The target is ribosome-binding factor A.

Target sequence: MDEKRIQRIQNTIQNELGRIIQEEFDIPPKTLISITKVEISPDKQNANIYVSIFPDEKRDHTIDLLKKGAGYLKSFLEKRIRMHPIPKLHFTYDKTIAQTSRVYALMKHRDTKKSNA

Starting minibinder: SDEFFKELVAYLSSLPRKIGLSAVSNILRSIAKNSNINASEALEALDKAEEGEDEDNEEDYLKAIILAVELYIEYLEADDQ

Co-folded model of the target and the binder:
């Protein structure tokens, strides 16, 4: 029961916070932030928010903005979720998400073939 | 630019599928909320990508990504004015 409740809370935070960041946060130009994982502490007082950031060159700056804006983002989350209390947000870059051109190279090759038809 | 388009498509494609679908949906929702840009074709592709199995709908998923990025670039250019 507690494990399923924790997973539901984590999923809800991931979904709502992803929307809040896109809608309310002052994202640097040409930058995209994706929430890849949410881990809530056993006492539910803290949440680790793992993010992927595009492009990689803006990673450190954007993570700093998220850390500075954590309280601001929490205040929006409090308005959207009837959860009490909302945990303190800790943003961490998700190093497991590779930014690779391999899939892009495959799509470019396929698109060139279709365009020639 | 053309390089930004290619890099953003590659980035979205590199995300786990559930996370990538959510990212595409959030891009399209933001565009629809904040502009007059028509996202109906991109939303249709997204719906098809969500209905299918991974292997059967890879083309629909890639199409949804490409269309969302095209609209996002259009949105950024319009906002720049």
């Amino acid at each position: 029961m507690d494990e399923k409740r924790i997973q539901r809370i984590q999923n809800t935070i991931q979904n709502e916070l992803g929307r809040i960041i896109q809608e309310e946060f002052d994202i640097p130009p040409k930058t995209l932030i994706s929430i890849t994982k949410v881990e809530i502490s056993p006492d539910k007082q803290n949440a680790n928010i793992y993010v992927s950031i595009f492009p990689d060159e803006k990673r450190d700056h954007t993570i700093d903005l998220l850390k500075k804006g954590a309280g601001y983002l929490k205040s929006f989350l409090e308005k959207r979720i009837r959860m009490h209390p909302i945990p303190k947000l800790h943003f961490t870059y998700d190093k497991t998400i590779a930014q690779t051109s391999r899939v892009y190279a495959l799509m470019k090759h396929r698109d060139t073939k279709k365009s020639n038809a | 630019s053309d390089e930004f388009f290619k890099e953003l498509v590659a980035y979205l494609s590199s995300l786990p599928r559930k996370i990538g679908l959510s990212a595409v949906s959030n891009i399209l929702r933001s565009i629809a909320k904040n502009s007059n840009i028509n996202a109906s074709e991109a939303l249709e592709a997204l719906d098809k990508a969500e209905e299918g199995e991974d292997e059967d709908n890879e083309e629909d998923y890639l199409k949804a990504i490409i269309l969302a990025v095209e609209l996002y670039i259009e949105y950024l250019e319009a906002d720049d004015q």

All structures and effects on binding described here are computed, not measured.

## Variant 1: L12K, S13I, L76A

It would seem that L12K, S13I and L76A leave predicted affinity far below that of the starting design. Originally, binder L12 grazes target L32, S13 rests on target V103, and L76 lies against target K30. The variant cannot be placed reliably, so its contacts are unknown. A new charge near a leucine could hurt, as could a shorter side chain at 76. The starting sequence remains the working design.

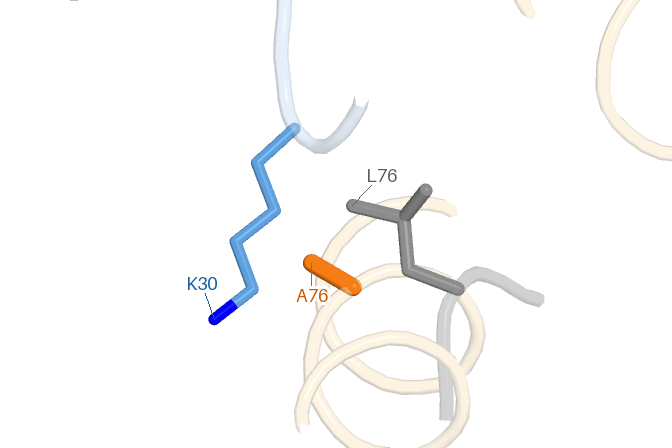
L76A beside target K30, with the old side chain in gray, the new one in orange and the target in blue. Only one of the repeated predictions is pictured each time, with dashes for its possible hydrogen bonds; only those that persist from model to model count as bonds in the text.

## Variant 2: I19N, E58D

Against the working design, the variant with I19N and E58D ranks far lower for predicted binding. On binder helix 2, N19 touches target T36 as the isoleucine did, while position 58 has no lasting target contact in either form. The binder shifts on the target, however. Asparagine may fit this spot poorly, though the contacts do not show why.

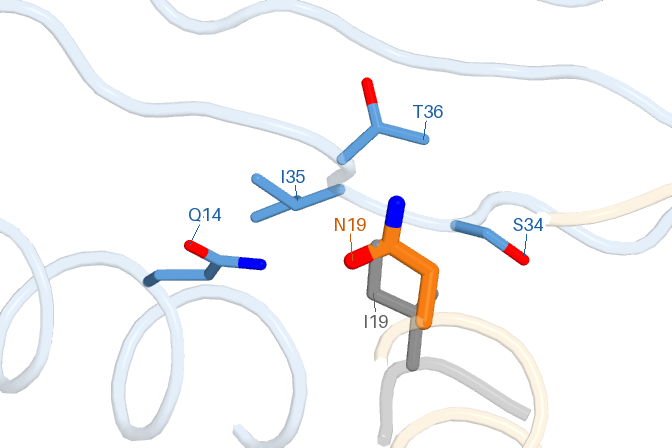
I19N among target Q14, S34, I35 and T36.

## Variant 3: E7Q, L8I, A23S

With E7Q, L8I and A23S, the binder is expected to bind more tightly. Positions 7 and 8 on helix 1 both stay against target F54, although I8 gives up target L32. On helix 2, serine's hydroxyl turns a faint touch on target S34 into a hydrogen bond. Elsewhere, binder K33 gains a salt bridge to target E23, and binder F4 leaves target F54. The new polar pairings plausibly help, and all three changes carry forward.

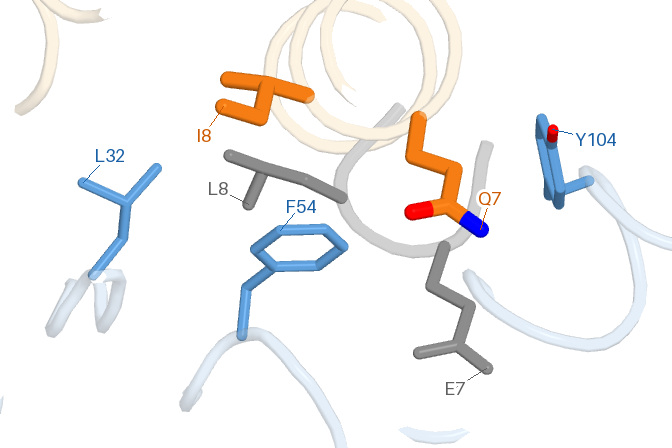
L8I and E7Q with target L32, F54 and Y104.

## Variant 4: I8M, S23A, I27L

I8M, S23A and I27L appear to leave predicted affinity about where it was. The longer methionine reaches target L32 as well as F54, alanine forfeits the hydrogen bond to target S34, and position 27 stays at the fringe. The salt bridge to target E23 also goes, while binder Y72 gains a hydrogen bond to the backbone of target K30. Gains and losses may cancel, and the working design stays as it is.

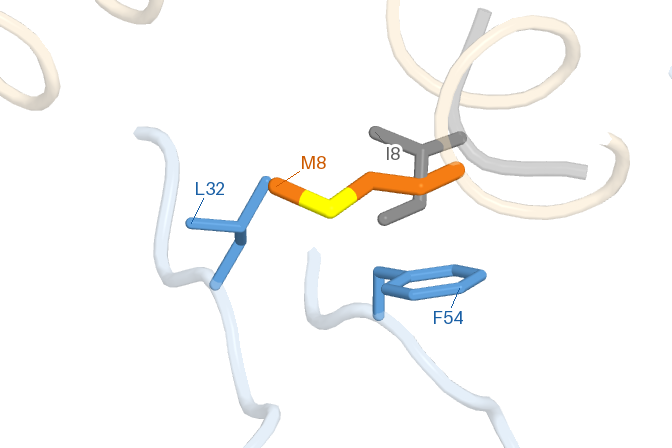
I8M next to target L32 and F54.

## Variant 5: I19S, I27L

Compared with the working design, the variant with I19S and I27L ranks higher for predicted binding. Where binder I19 leaned on target T36, serine hydrogen-bonds to target Q14 and the backbone of I35. Binder L27, like its predecessor, only brushes target Q22 and L32. Binder F4 and Y11 gain packing along target S52 to F54, though the salt bridge to target E23 is lost.

Serine is the likelier contributor. Asparagine is polar too, so the advantage may lie in a small side chain whose hydroxyl fits close to the target strand. Both changes are kept.

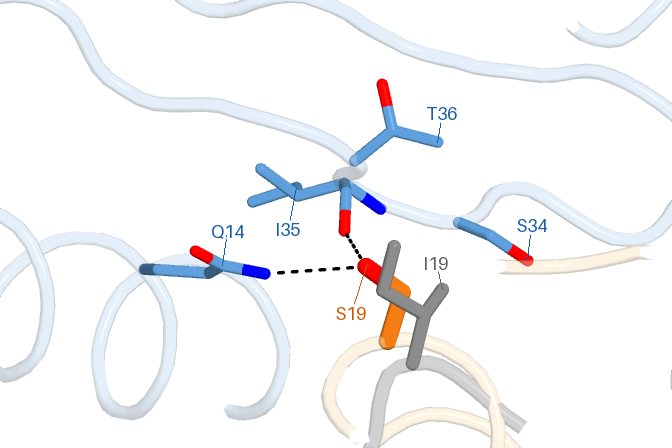
I19S among target Q14, S34, I35 and T36.

## Variant 6: I8Q, L27I, L62I

With I8Q, L27I and L62I, binding is expected to be far weaker. Binder Q8 still meets target F54, but offers a polar amide where the ring had a hydrocarbon neighbour, and binder Y11 loses contact with target I53. Position 27 remains marginal, and 62 stays off the interface. Lost hydrophobic character at 8 is a reasonable suspect, though L62I could disturb the binder's own fold.

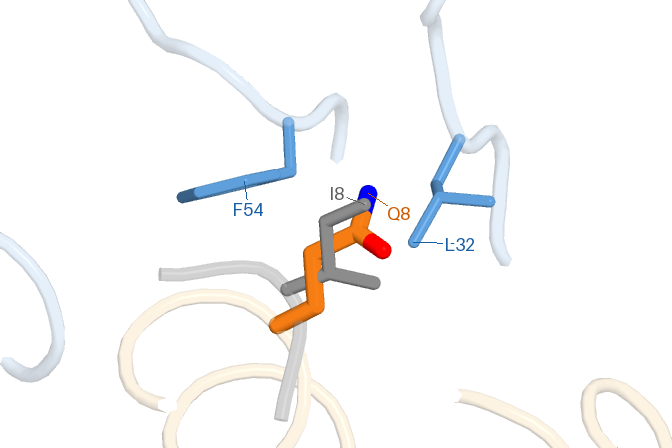
I8Q next to target L32 and F54.

## Variant 7: Q7L, K18M, S23R

It would seem that Q7L, K18M and S23R leave modelled affinity far lower. Binder L7 keeps the contact with target F54, but methionine at 18 loses the lysine's hydrogen bond and packing with target N11. Arginine at 23 trades the hydrogen bond to target S34 for bonds to target Q22 and the I33 backbone, while binder Y11 slips off target I53. New bonds may not compensate for crowding a site that held serine.

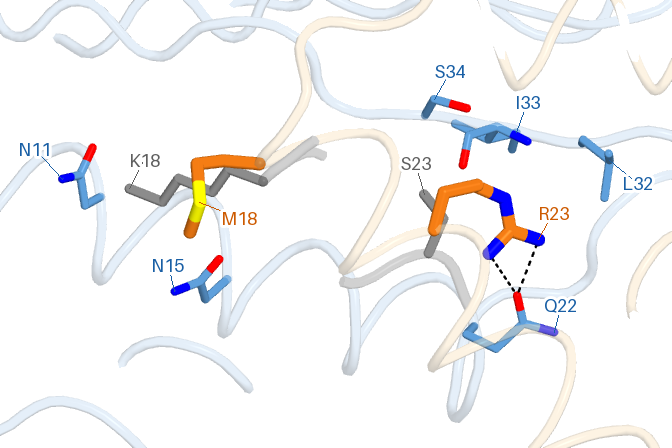
S23R and K18M with target N11, N15, Q22, L32, I33 and S34.

## Variant 8: F4W, Y11I, S30H

Set against the working design, the variant with F4W, Y11I and S30H ranks far lower for computed binding. No dependable bound structure emerges. In the working design, binder F4 touches target F54 and S30 touches target Q22, while Y11 lies across target L32, S52, I53 and F54 and hydrogen-bonds to S34 and S52. Isoleucine has neither tyrosine's ring nor its hydroxyl, making Y11I the likeliest cause, although it is not tested alone.

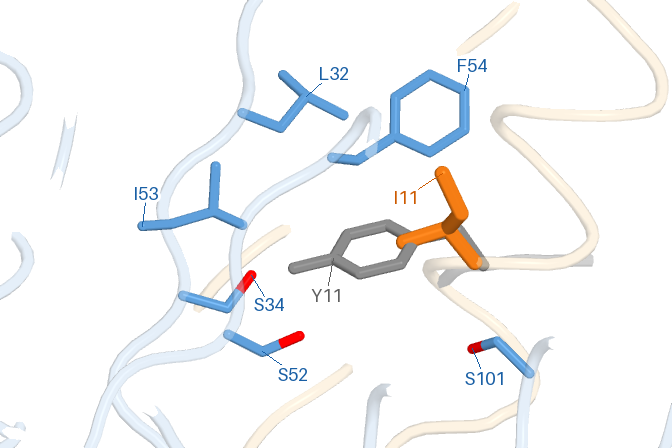
Y11I, laid onto the earlier design's pose, with target L32, S34, S52, I53, F54 and S101.

## Variant 9: K18L, N26H, D47K

With K18L, N26H and D47K, the binder is expected to bind less tightly. Leucine at 18 cannot keep the lysine's hydrogen bond to target N11. Histidine at 26 sits against target G18, R19 and Q22 but lacks the asparagine's bond to the G18 backbone. Position 47, on binder helix 3, is off the interface. Either lost bond could contribute to the drop.

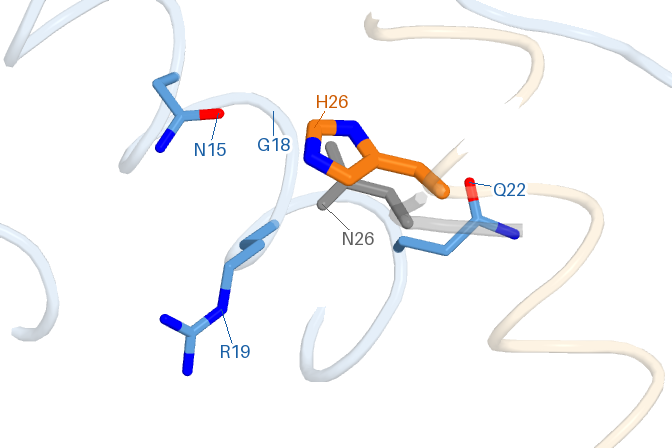
N26H against target N15, G18, R19 and Q22.

## Variant 10: L12Y, N26H, N38D

L12Y, N26H and N38D appear to raise predicted affinity. Binder Y12 reaches target L32, which the leucine did not hold, and binder I8 now meets it too. This time H26 hydrogen-bonds to both the side chain and backbone of target N15 while lying along G18, R19 and Q22. Binder D38, in a loop, makes no lasting contact, and binder S19 loses its bond to the target I35 backbone.

Better burial of target L32 and the histidine's new bonds may both help. Since N26H also appears in variant 9, its value may depend on the accompanying changes. All three join the working design.

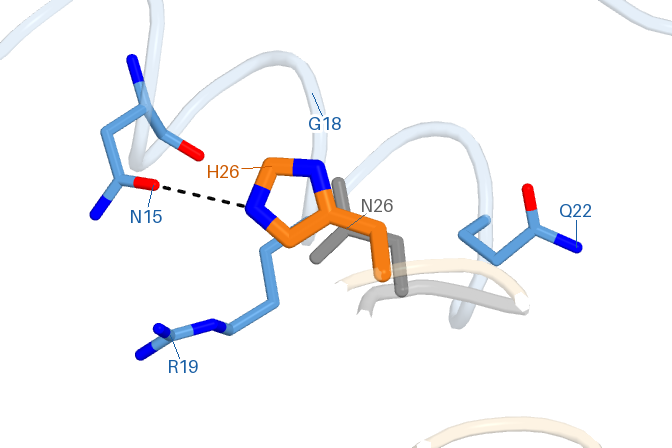
N26H with target N15, G18, R19 and Q22.

## Variant 11: S13M, K33R, E53L

Benchmarked against the working design, the variant with S13M, K33R and E53L ranks about equally for predicted binding. Before and after, position 13 only skims target V103, position 33 hardly reaches target E23, and loop position 53 holds nothing on the target. These peripheral changes seem to have little to act on, and none is kept.

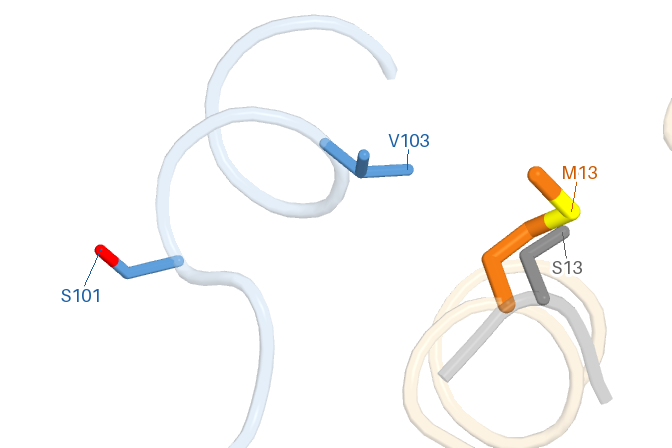
S13M near target S101 and V103.

## Variant 12: S40D, G52T, E55Q

With S40D, G52T and E55Q, the binder is expected to bind about as tightly as before. Position 40 is on helix 3, and the others are loop residues. None engages the target consistently in either form, which probably explains the indifference. The working design is unchanged.

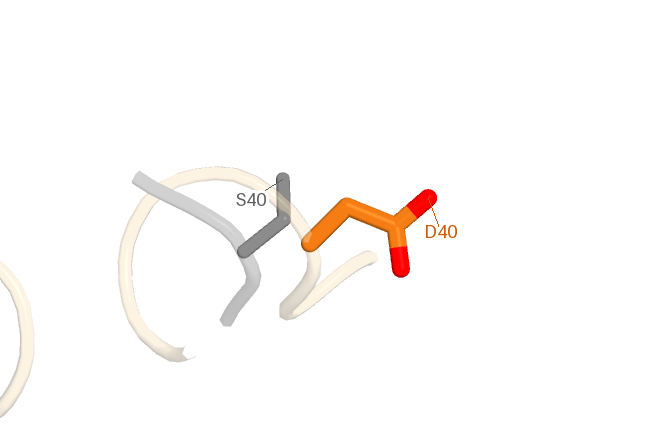
S40D, with no target residue close enough to draw.

## Variant 13: F4Y, K33R

It would seem that F4Y and K33R leave computed affinity roughly level. Tyrosine at 4 meets target F54 as phenylalanine did, and arginine at 33 turns a glancing contact with target E23 into a salt bridge. Meanwhile, binder I8 loses target L32. The bridge may be worth little, or the lost packing may offset it. Neither change is adopted.

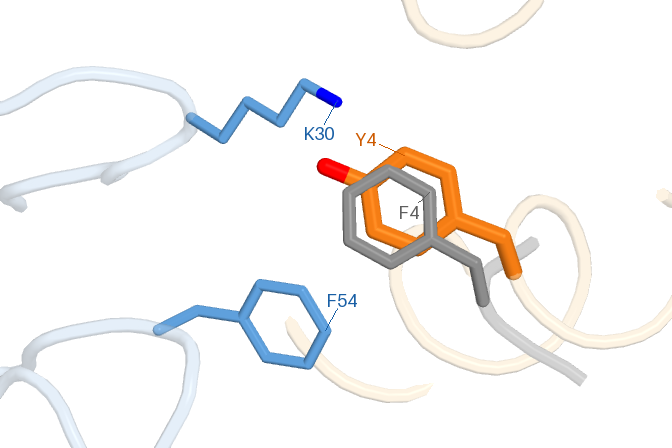
F4Y beside target K30 and F54.

## Variant 14: F4Y, F5K, K33R

Next to the working design, the variant with F4Y, F5K and K33R ranks about the same for modelled binding. Again, binder Y4 rests on target F54, R33 pairs with target E23, and I8 lets go of target L32. Binder S19 regains its bond to the target I35 backbone. Position 5 makes no stable target contact as either residue, which may be why it tolerates a charge. These changes are also set aside.

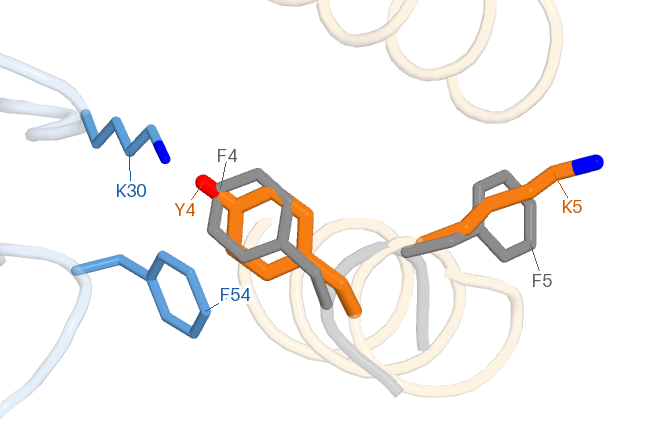
F4Y and F5K with target K30 and F54.

## Variant 15: F4Y, Q7I, L15T

With F4Y, Q7I and L15T, the binder is expected to bind far less tightly. Its position on the target becomes uncertain. In the working design, positions 4 and 7 contact target F54, and loop residue L15 covers target S34. F4Y is tolerated in variants 13 and 14, so suspicion falls on the others: branched isoleucine may sit badly at 7, or threonine may be too short and polar at 15.

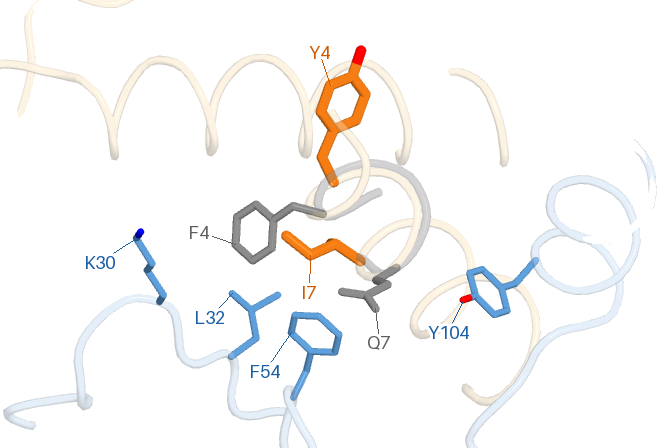
F4Y and Q7I, laid onto the earlier design's pose, with target K30, L32, F54 and Y104.

## Variant 16: V9S, L15Y, L27H

V9S, L15Y and L27H appear to leave predicted affinity far lower. There is no trustworthy complex to inspect. Beforehand, binder V9 and L27 only graze target V103 and Q22, respectively, while L15 sits on target S34. Tyrosine may be too bulky at 15, or the polar replacements may unsettle the binder's helices.

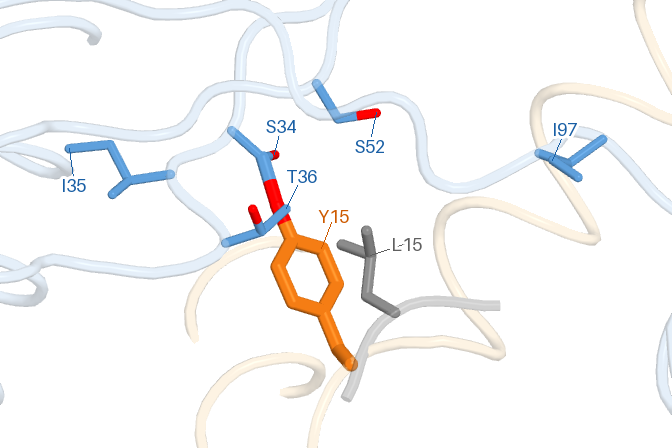
L15Y with target S34, I35, T36, S52 and I97.

## What this target wants

The best design is variant 10, which ranks far above the start for predicted binding and has a confidently modelled interface. It carries E7Q, L8I, L12Y, I19S, A23S, N26H, I27L and N38D.

Final sequence: SDEFFKQIVAYYSSLPRKSGLSSVSHLLRSIAKNSNIDASEALEALDKAEEGEDEDNEEDYLKAIILAVELYIEYLEADDQ

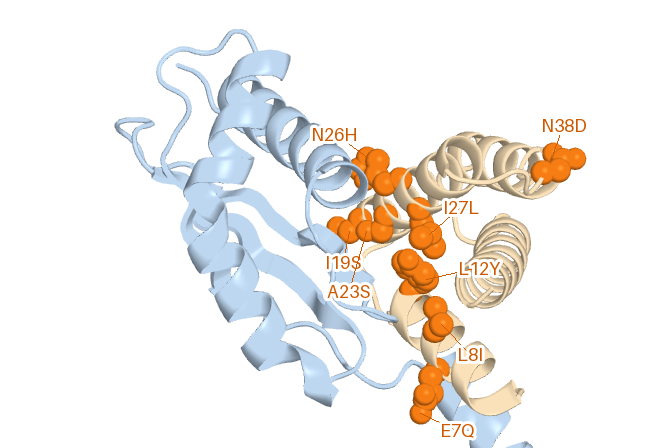
The whole final complex, with the target in pale blue, the binder in pale orange and side chains that differ from the start as orange spheres.

On binder helix 1, the predictions favor aromatic and hydrophobic side chains over target L32 and F54: a ring at 4, isoleucine or methionine at 8, and tyrosines at 11 and 12. Binder Y11 looks central, combining broad packing with hydrogen bonds to target S34 and S52. Binder Q7 and L15 seem worth keeping too.

On helix 2, they favor hydrogen bonding: small serines at 19 and 23 for target Q14 and the S34 to T36 strand, histidine at 26 for target N15, and probably lysine at 18 for target N11.

They argue against a polar residue at 8, losing the tyrosine at 11, a charge at 12, asparagine at 19 and bulk at 23, though each warning is inferred from changes made in groups. Adding a salt bridge to target E23 or altering residues away from the interface brings no clear predicted gain.